# Substitutions in a nanobody against the ADP-ribose pyrophosphatase YjhB

Target, the NUDIX-family enzyme YjhB from Novosphingobium (possibly a single domain of it): MRLAWLRRFRATVYGCRIIALDEDGRVLLLRQTYGRDCWLAPGGGMRSGEDALETSRRELAEETNCTLVDARLVEELVEDYHGLKNVVQVVVGRVQGAAVADRREVREVAWFDRDALPDALGSMIHEGLERWIATWESGGG

Starting nanobody, numbered sequentially along the chain: QVQLQESGGGLVQPGGSLRLSCAASGTGKSLPAMGWYRQAPGKERELVASIFVAGLEKYAESVEGRFTISRDNVKNTLYLQMNSLKPEDTAMYYCRDQRTNSWGQGTQVTVSS

All structures and binding effects described here are predicted by computation; none has been measured.

## p.Arg99Lys

Checked in silico, p.Arg99Lys looks like a major downgrade. The binder's Arg99, in CDR3, only grazes target Arg72 and Leu73, yet with lysine there the complex cannot be modelled reliably. The positive charge is kept, so charge alone seems insufficient, and such light contacts do not explain the loss.

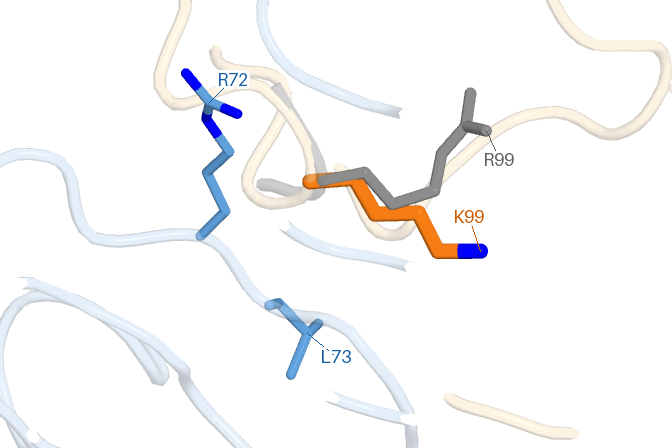
p.Arg99Lys beside target Arg72 and Leu73, with the old side chain gray, the new one orange and target residues blue. Only one of the repeated predictions is pictured each time, with dashes for its possible hydrogen bonds; the text follows the consensus of the predictions, so the two can differ.

## p.Phe52Pro and p.Arg99Trp

With p.Phe52Pro and p.Arg99Trp in place, the binder is predicted to fall far short of the working design, still the starting sequence. Its Phe52, in CDR2, lies against target Tyr14, Glu76 and Gln89, and the variant finds no dependable binding position. Proline removes an aromatic ring and constrains the backbone, while tryptophan adds bulk; either could be responsible.

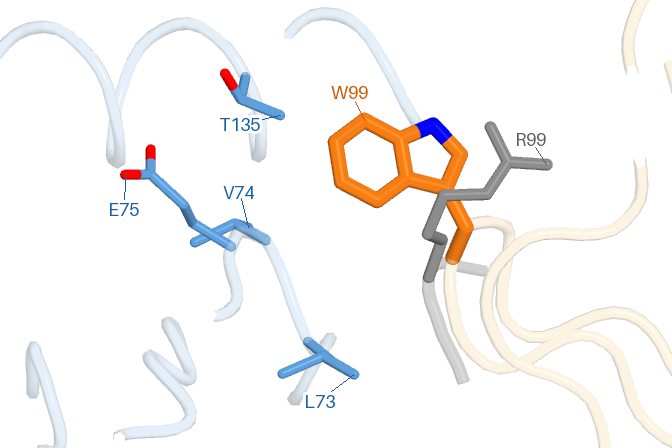
p.Arg99Trp with target Leu73, Val74, Glu75 and Thr135.

## p.Phe52Lys

If p.Phe52Lys is made, the binder is expected to bind much more weakly. No convincing complex emerges. Although target Glu76 offers an opposite charge nearby, a flexible lysine is probably a poor replacement for a flat ring resting on the target's strands.

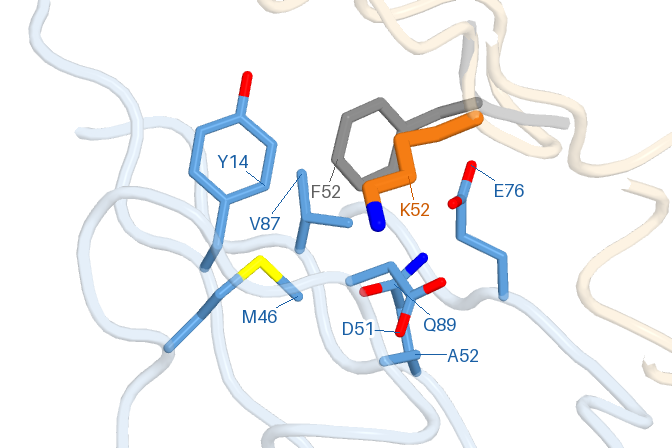
p.Phe52Lys overlaid on the earlier design's pose, with target Tyr14, Glu76 and Gln89 among the residues drawn.

## p.Phe52Tyr

Evaluated in silico, p.Phe52Tyr looks like an upgrade. The ring keeps target Gln89, exchanges Tyr14 and Glu76 for Met46, Ala52 and Leu73, and hydrogen-bonds to the backbone of target Ala52. The added hydroxyl plausibly anchors it there. Binder Ala33, Ala54 and Lys58 also gain contacts, with target Leu73, Val87 and Met46 respectively. This variant becomes the working design.

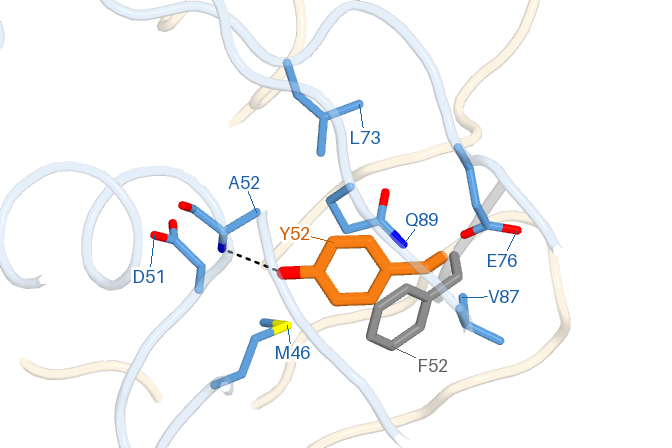
p.Phe52Tyr with target residues including Met46, Ala52, Leu73 and Gln89.

## p.Arg99Phe

With p.Arg99Phe in place, predicted binding drops far below that of the working design. Binder Arg99 now rests on target Leu73, whereas phenylalanine lies against Thr135 and Gly139 in a target helix. The binder also loses the Val53 backbone hydrogen bond to target Glu76, the Ala33 contact with Leu73 and the Asn101 contact with Leu53. These losses may outweigh what the ring gains.

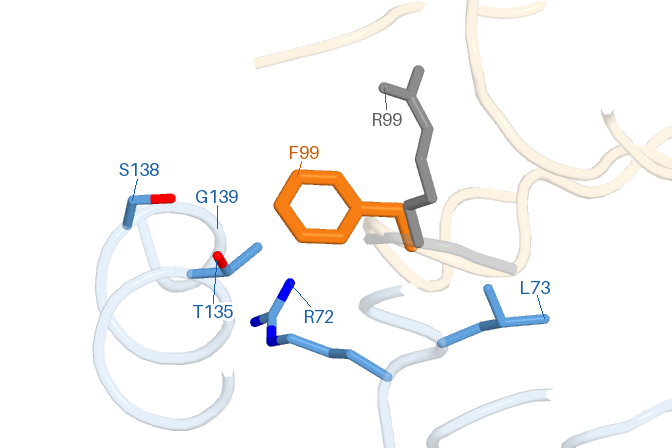
p.Arg99Phe with target Arg72, Leu73, Thr135, Ser138 and Gly139.

## p.Ala33Ser

If p.Ala33Ser is made, the binder is predicted to bind less well. This CDR1 residue trades nonpolar contact with target Leu73 for a hydrogen bond to Glu76. Binder Tyr52 then touches target Tyr14 but loses Met46, Leu73 and its bond to the Ala52 backbone. The new hydrogen bond seems to come at the expense of better interactions.

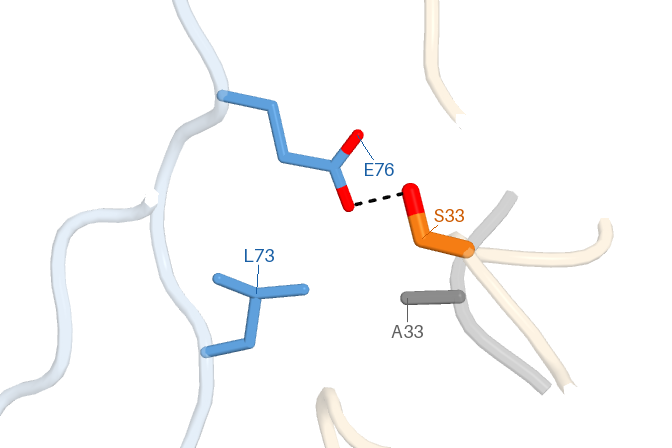
p.Ala33Ser with target Leu73 and Glu76.

## p.Ala54Ser and p.Arg99Ile

Checked in silico, p.Ala54Ser with p.Arg99Ile looks like a severe downgrade. In CDR2, Ser54 keeps its backbone hydrogen bond to target Glu76 and adds one from its side chain, but gives up alanine's contact with target Val87. Binder Val53 loses its own backbone bond to Glu76, and Ile99 only brushes target Arg72 and Leu73. The two effects cannot be separated.

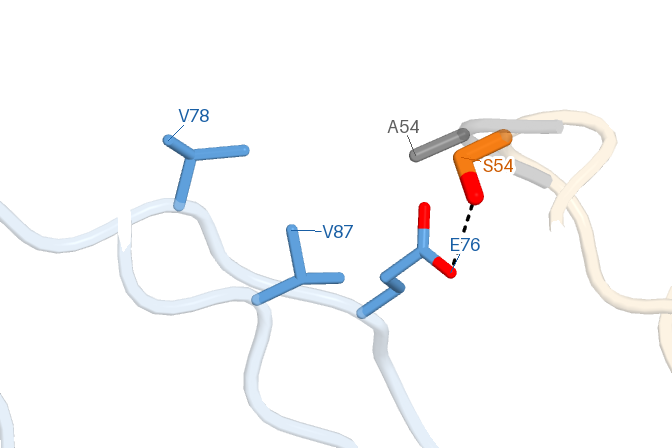
p.Ala54Ser with target Glu76, Val78 and Val87.

## p.Asn101Gln

With p.Asn101Gln in place, the modelled binder greatly underperforms the working design. Asn101, in CDR3, touches target Leu53 and hydrogen-bonds to the backbone of target Ala71; glutamine yields no reliable complex. The amide is the same but sits one carbon farther out, which may suit this site less well.

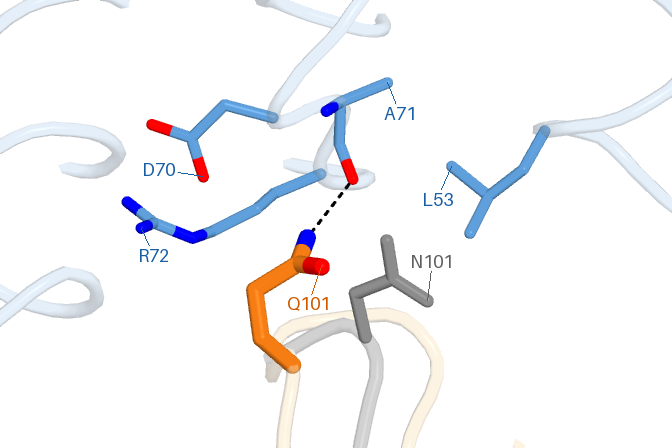
p.Asn101Gln with target Leu53, Asp70, Ala71 and Arg72.

## p.Thr27Ile and p.Gln98Asn

If p.Thr27Ile and p.Gln98Asn are made, binding is expected to be far weaker. Binder Thr27, in CDR1, has no lasting target contact. Gln98, in CDR3, lies against target Asp51, Leu53 and Leu73, hydrogen-bonds to the Ala52 backbone and pairs backbone to backbone with Leu73. The variant has no trustworthy placement. Asparagine may be too short to fill this site, though an indirect effect of Ile27 cannot be excluded.

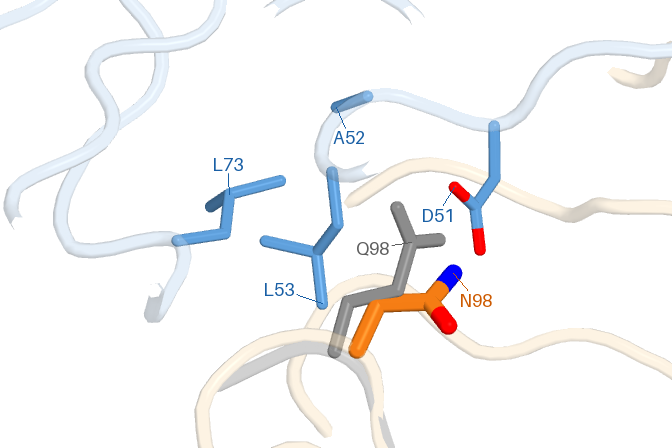
p.Gln98Asn overlaid on the earlier design's pose, with target Asp51, Ala52, Leu53 and Leu73.

## p.Arg99Ser and p.Thr100Asp

Tested in silico, p.Arg99Ser with p.Thr100Asp looks like a downgrade. Ser99 merely skims target Leu73, where arginine rested. Asp100, like the threonine before it, hardly meets target Arg72, Gly139 and Gly140, and forms no salt bridge. Binder Ala33, Tyr52 and Asn101 lose their respective contacts with target Leu73, Met46 and Leu53, suggesting a looser fit overall.

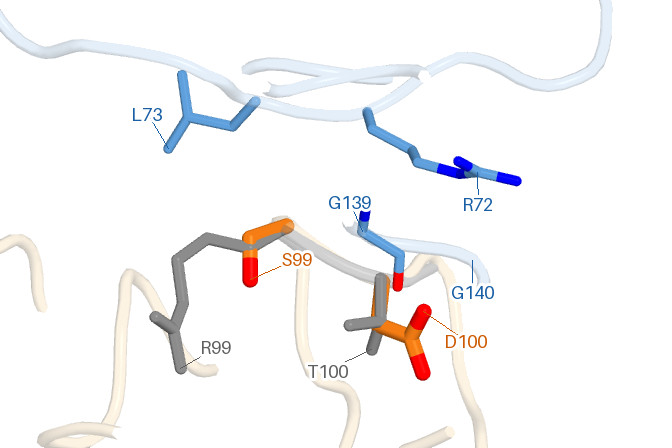
p.Arg99Ser and p.Thr100Asp with target Arg72, Leu73, Gly139 and Gly140.

## p.Ala54Leu and p.Gln98Phe

With p.Ala54Leu and p.Gln98Phe in place, the binder is predicted to outbind the working design. Leu54 keeps the backbone hydrogen bond to target Glu76 and leans on that residue instead of Val87. Phe98 gives up the bond to the target's Ala52 backbone but retains the contacts with Asp51, Leu53 and Leu73 and the backbone pairing with Leu73.

Elsewhere in the binder, Leu47 shifts from target Gly49 to Asp51, Tyr52 shifts from Met46 to Glu76, Leu56 picks up Met46, and Ala33 eases off Leu73. Larger nonpolar side chains plausibly fill the interface better, and a phenyl ring suits a site flanked by leucines, but neither substitution can be credited alone. Both join Tyr52 in the working design.

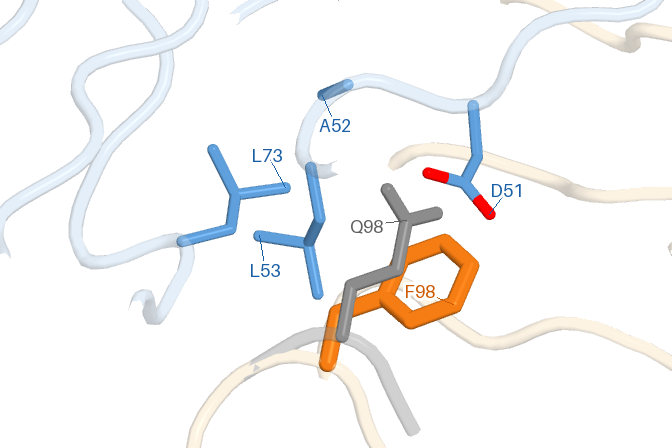
p.Gln98Phe with target Asp51, Ala52, Leu53 and Leu73.

## p.Ala33Ser with Leu54 and Phe98 present

If p.Ala33Ser is made in this background, predicted binding weakens. Binder Ala33 is now only lightly in touch with target Leu73 and Glu76. Serine again hydrogen-bonds to Glu76, while binder Leu54 loses its backbone bond to that residue. As before, the hydroxyl appears to disturb CDR2 interactions that are worth more than its own.

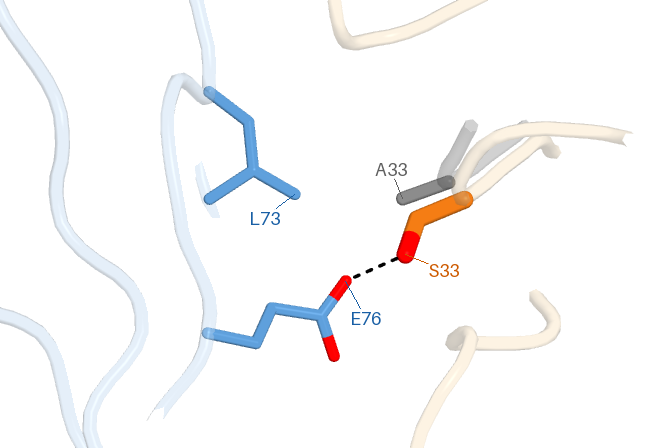
p.Ala33Ser beside target Leu73 and Glu76.

## p.Arg99Phe with Leu54 and Phe98 present

Checked in silico in this background, p.Arg99Phe looks like a downgrade. Binder Arg99 now contacts target Thr135, and phenylalanine reaches both Thr135 and Gly139. Binder Leu31, Leu47 and Tyr52 gain target Leu73, Gly49 and Met46. However, Tyr52 leaves Glu76, Leu56 leaves Met46, and Lys58 loses a hydrogen bond to the backbone of target Arg47. The cost may lie in these changes around CDR2.

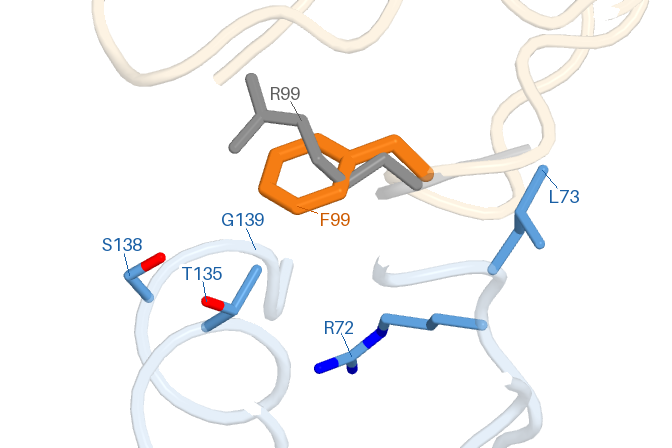
p.Arg99Phe among target Arg72, Leu73, Thr135, Ser138 and Gly139.

## p.Ala33Ser and p.Arg99Phe

With both p.Ala33Ser and p.Arg99Phe in place, the binder is predicted to trail the working design by a wide margin. Ser33 bonds to target Glu76, and Phe99 meets target Val74 rather than Thr135. Binder Val53 gains Val87 and a backbone bond to Tyr14 on the target, and Tyr52 trades Leu73 for Met46. Leu54 loses both its packing and its backbone bond with Glu76. Neither substitution rescues the other, and CDR2 seems to slip out of position.

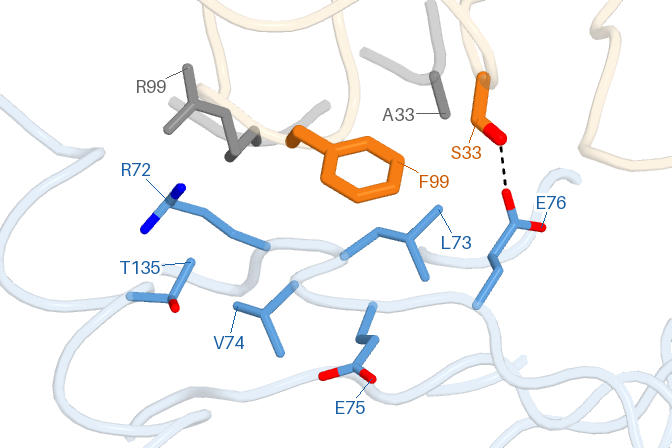
p.Arg99Phe and p.Ala33Ser with target Arg72 through Glu76 and Thr135.

## p.Tyr52Asn and p.Leu54Glu

If p.Tyr52Asn and p.Leu54Glu are made, the binder is expected to bind far less well. The contacts of binder Tyr52 with target Ala52, Leu73 and Glu76, and of Leu54 with Glu76, give way to an unresolved binding mode. Asparagine lacks tyrosine's ring and reach, and glutamate would bring a like charge close to Glu76. Either could cause the loss.

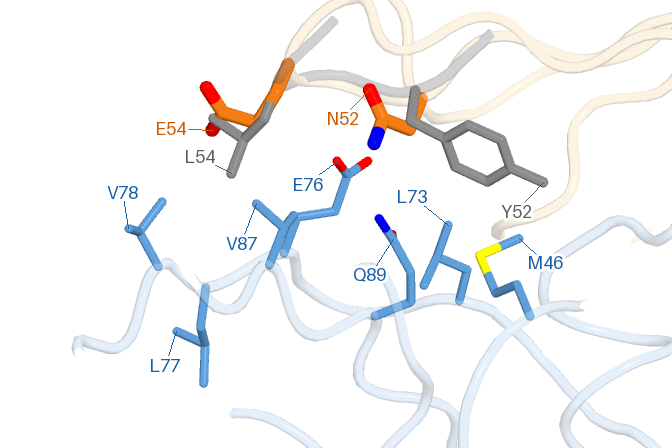
p.Tyr52Asn and p.Leu54Glu overlaid on the earlier design's pose, with target residues including Met46, Leu73 and Glu76.

## p.Glu57Thr and p.Arg99Phe

Assessed in silico, p.Glu57Thr with p.Arg99Phe looks like a downgrade. Binder position 57, in CDR2, stays clear of the target with either side chain, while Phe99 adds target Gly139 to the Thr135 contact. Binder Leu31, Leu47 and Asn101 gain target Val74, Gly49 and Leu53, but Tyr52, Leu56 and Lys58 suffer the same losses as with p.Arg99Phe alone. Thr57 appears to offer no compensation.

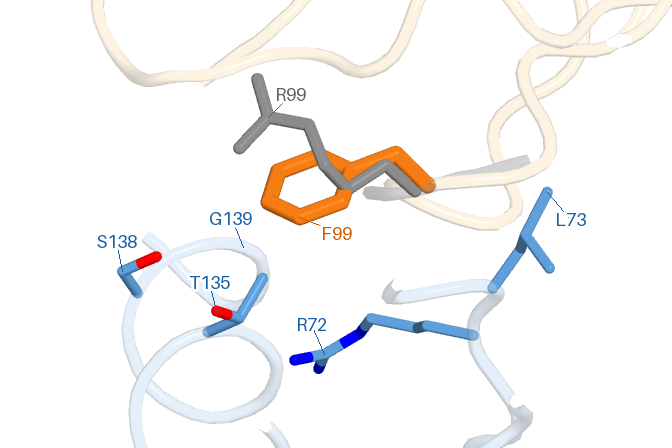
p.Arg99Phe near target Arg72, Leu73, Thr135, Ser138 and Gly139.

## p.Tyr52Phe

With p.Tyr52Phe in place, predicted binding falls far below that of the working design, and no credible complex is found. This reversion removes only the hydroxyl. It supports the inference that the hydrogen bond to the backbone of target Ala52 holds the binder's ring in position against Leu73 and Glu76.

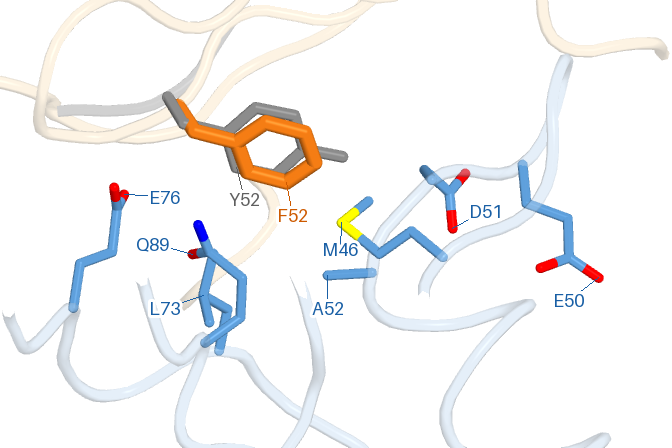
p.Tyr52Phe overlaid on the earlier design's pose, with target residues including Ala52, Leu73 and Glu76.

## p.Asn101Gln with Leu54 and Phe98 present

If p.Asn101Gln is made in this background, the binder is predicted to bind more weakly. Glutamine keeps asparagine's hydrogen bond to the backbone of target Ala71, adds one to Asp70, and lies along Asp70, Ala71 and Arg72. Binder Tyr52 also regains target Met46. These richer contacts do not explain the decline.

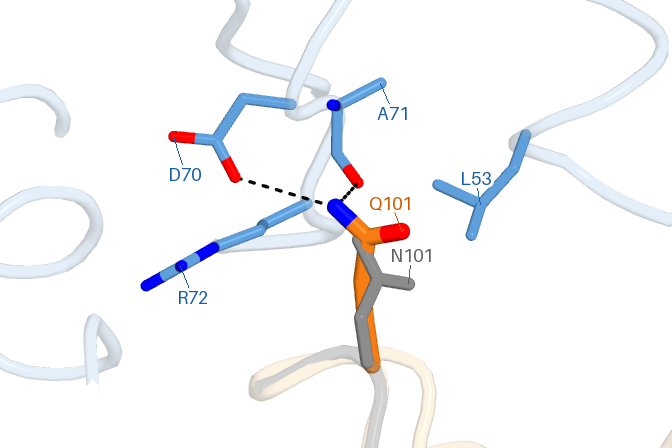
p.Asn101Gln beside target Leu53, Asp70, Ala71 and Arg72.

## The final design and what the target asks of a binder

The best design carries p.Phe52Tyr, p.Ala54Leu and p.Gln98Phe. It is predicted to bind far better than the starting nanobody, although its modelled interface is only moderately certain.

Final sequence: QVQLQESGGGLVQPGGSLRLSCAASGTGKSLPAMGWYRQAPGKERELVASIYVLGLEKYAESVEGRFTISRDNVKNTLYLQMNSLKPEDTAMYYCRDFRTNSWGQGTQVTVSS

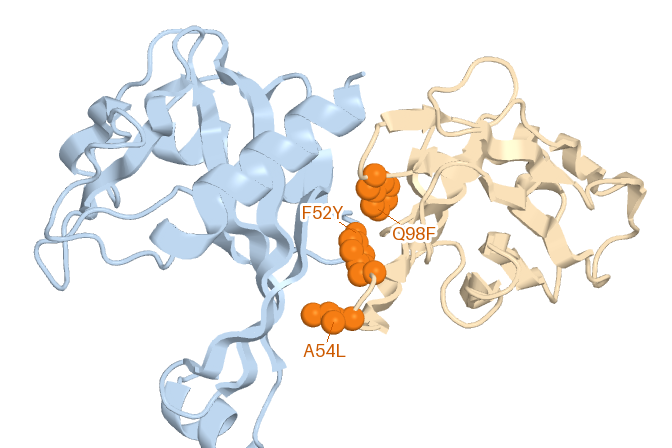
The whole final complex, with the target pale blue, the binder pale orange and the side chains that differ from the start as orange spheres.

The predictions favor a binder that grips the target's Leu73 and Glu76 strand region and the neighboring stretch from Met46 to Leu53. The clearest preference is tyrosine at binder position 52, supplying both a ring for packing and a hydroxyl for the backbone of target Ala52. Nonpolar Leu54 and Phe98 are favored as a pair, with the backbones of binder residues 53 and 54 bonded to target Glu76 and that of residue 98 to Leu73.

Around this core, binder Tyr37 and Leu47 meet target Asp51, and Leu56 and Lys58 cover Met46, though none of these is varied. Binder Arg96, also untested, ends up near the like charge of target Arg57.

The predictions also favor keeping a small nonpolar alanine at binder position 33, asparagine at 101 and arginine at 99, where every variant carrying a replacement fares worse despite arginine's modest contacts. They argue against removing the ring or hydroxyl of Tyr52, and against adding hydrogen bonds to target Glu76 or contacts with the Thr135 helix at the expense of the existing CDR2 interactions.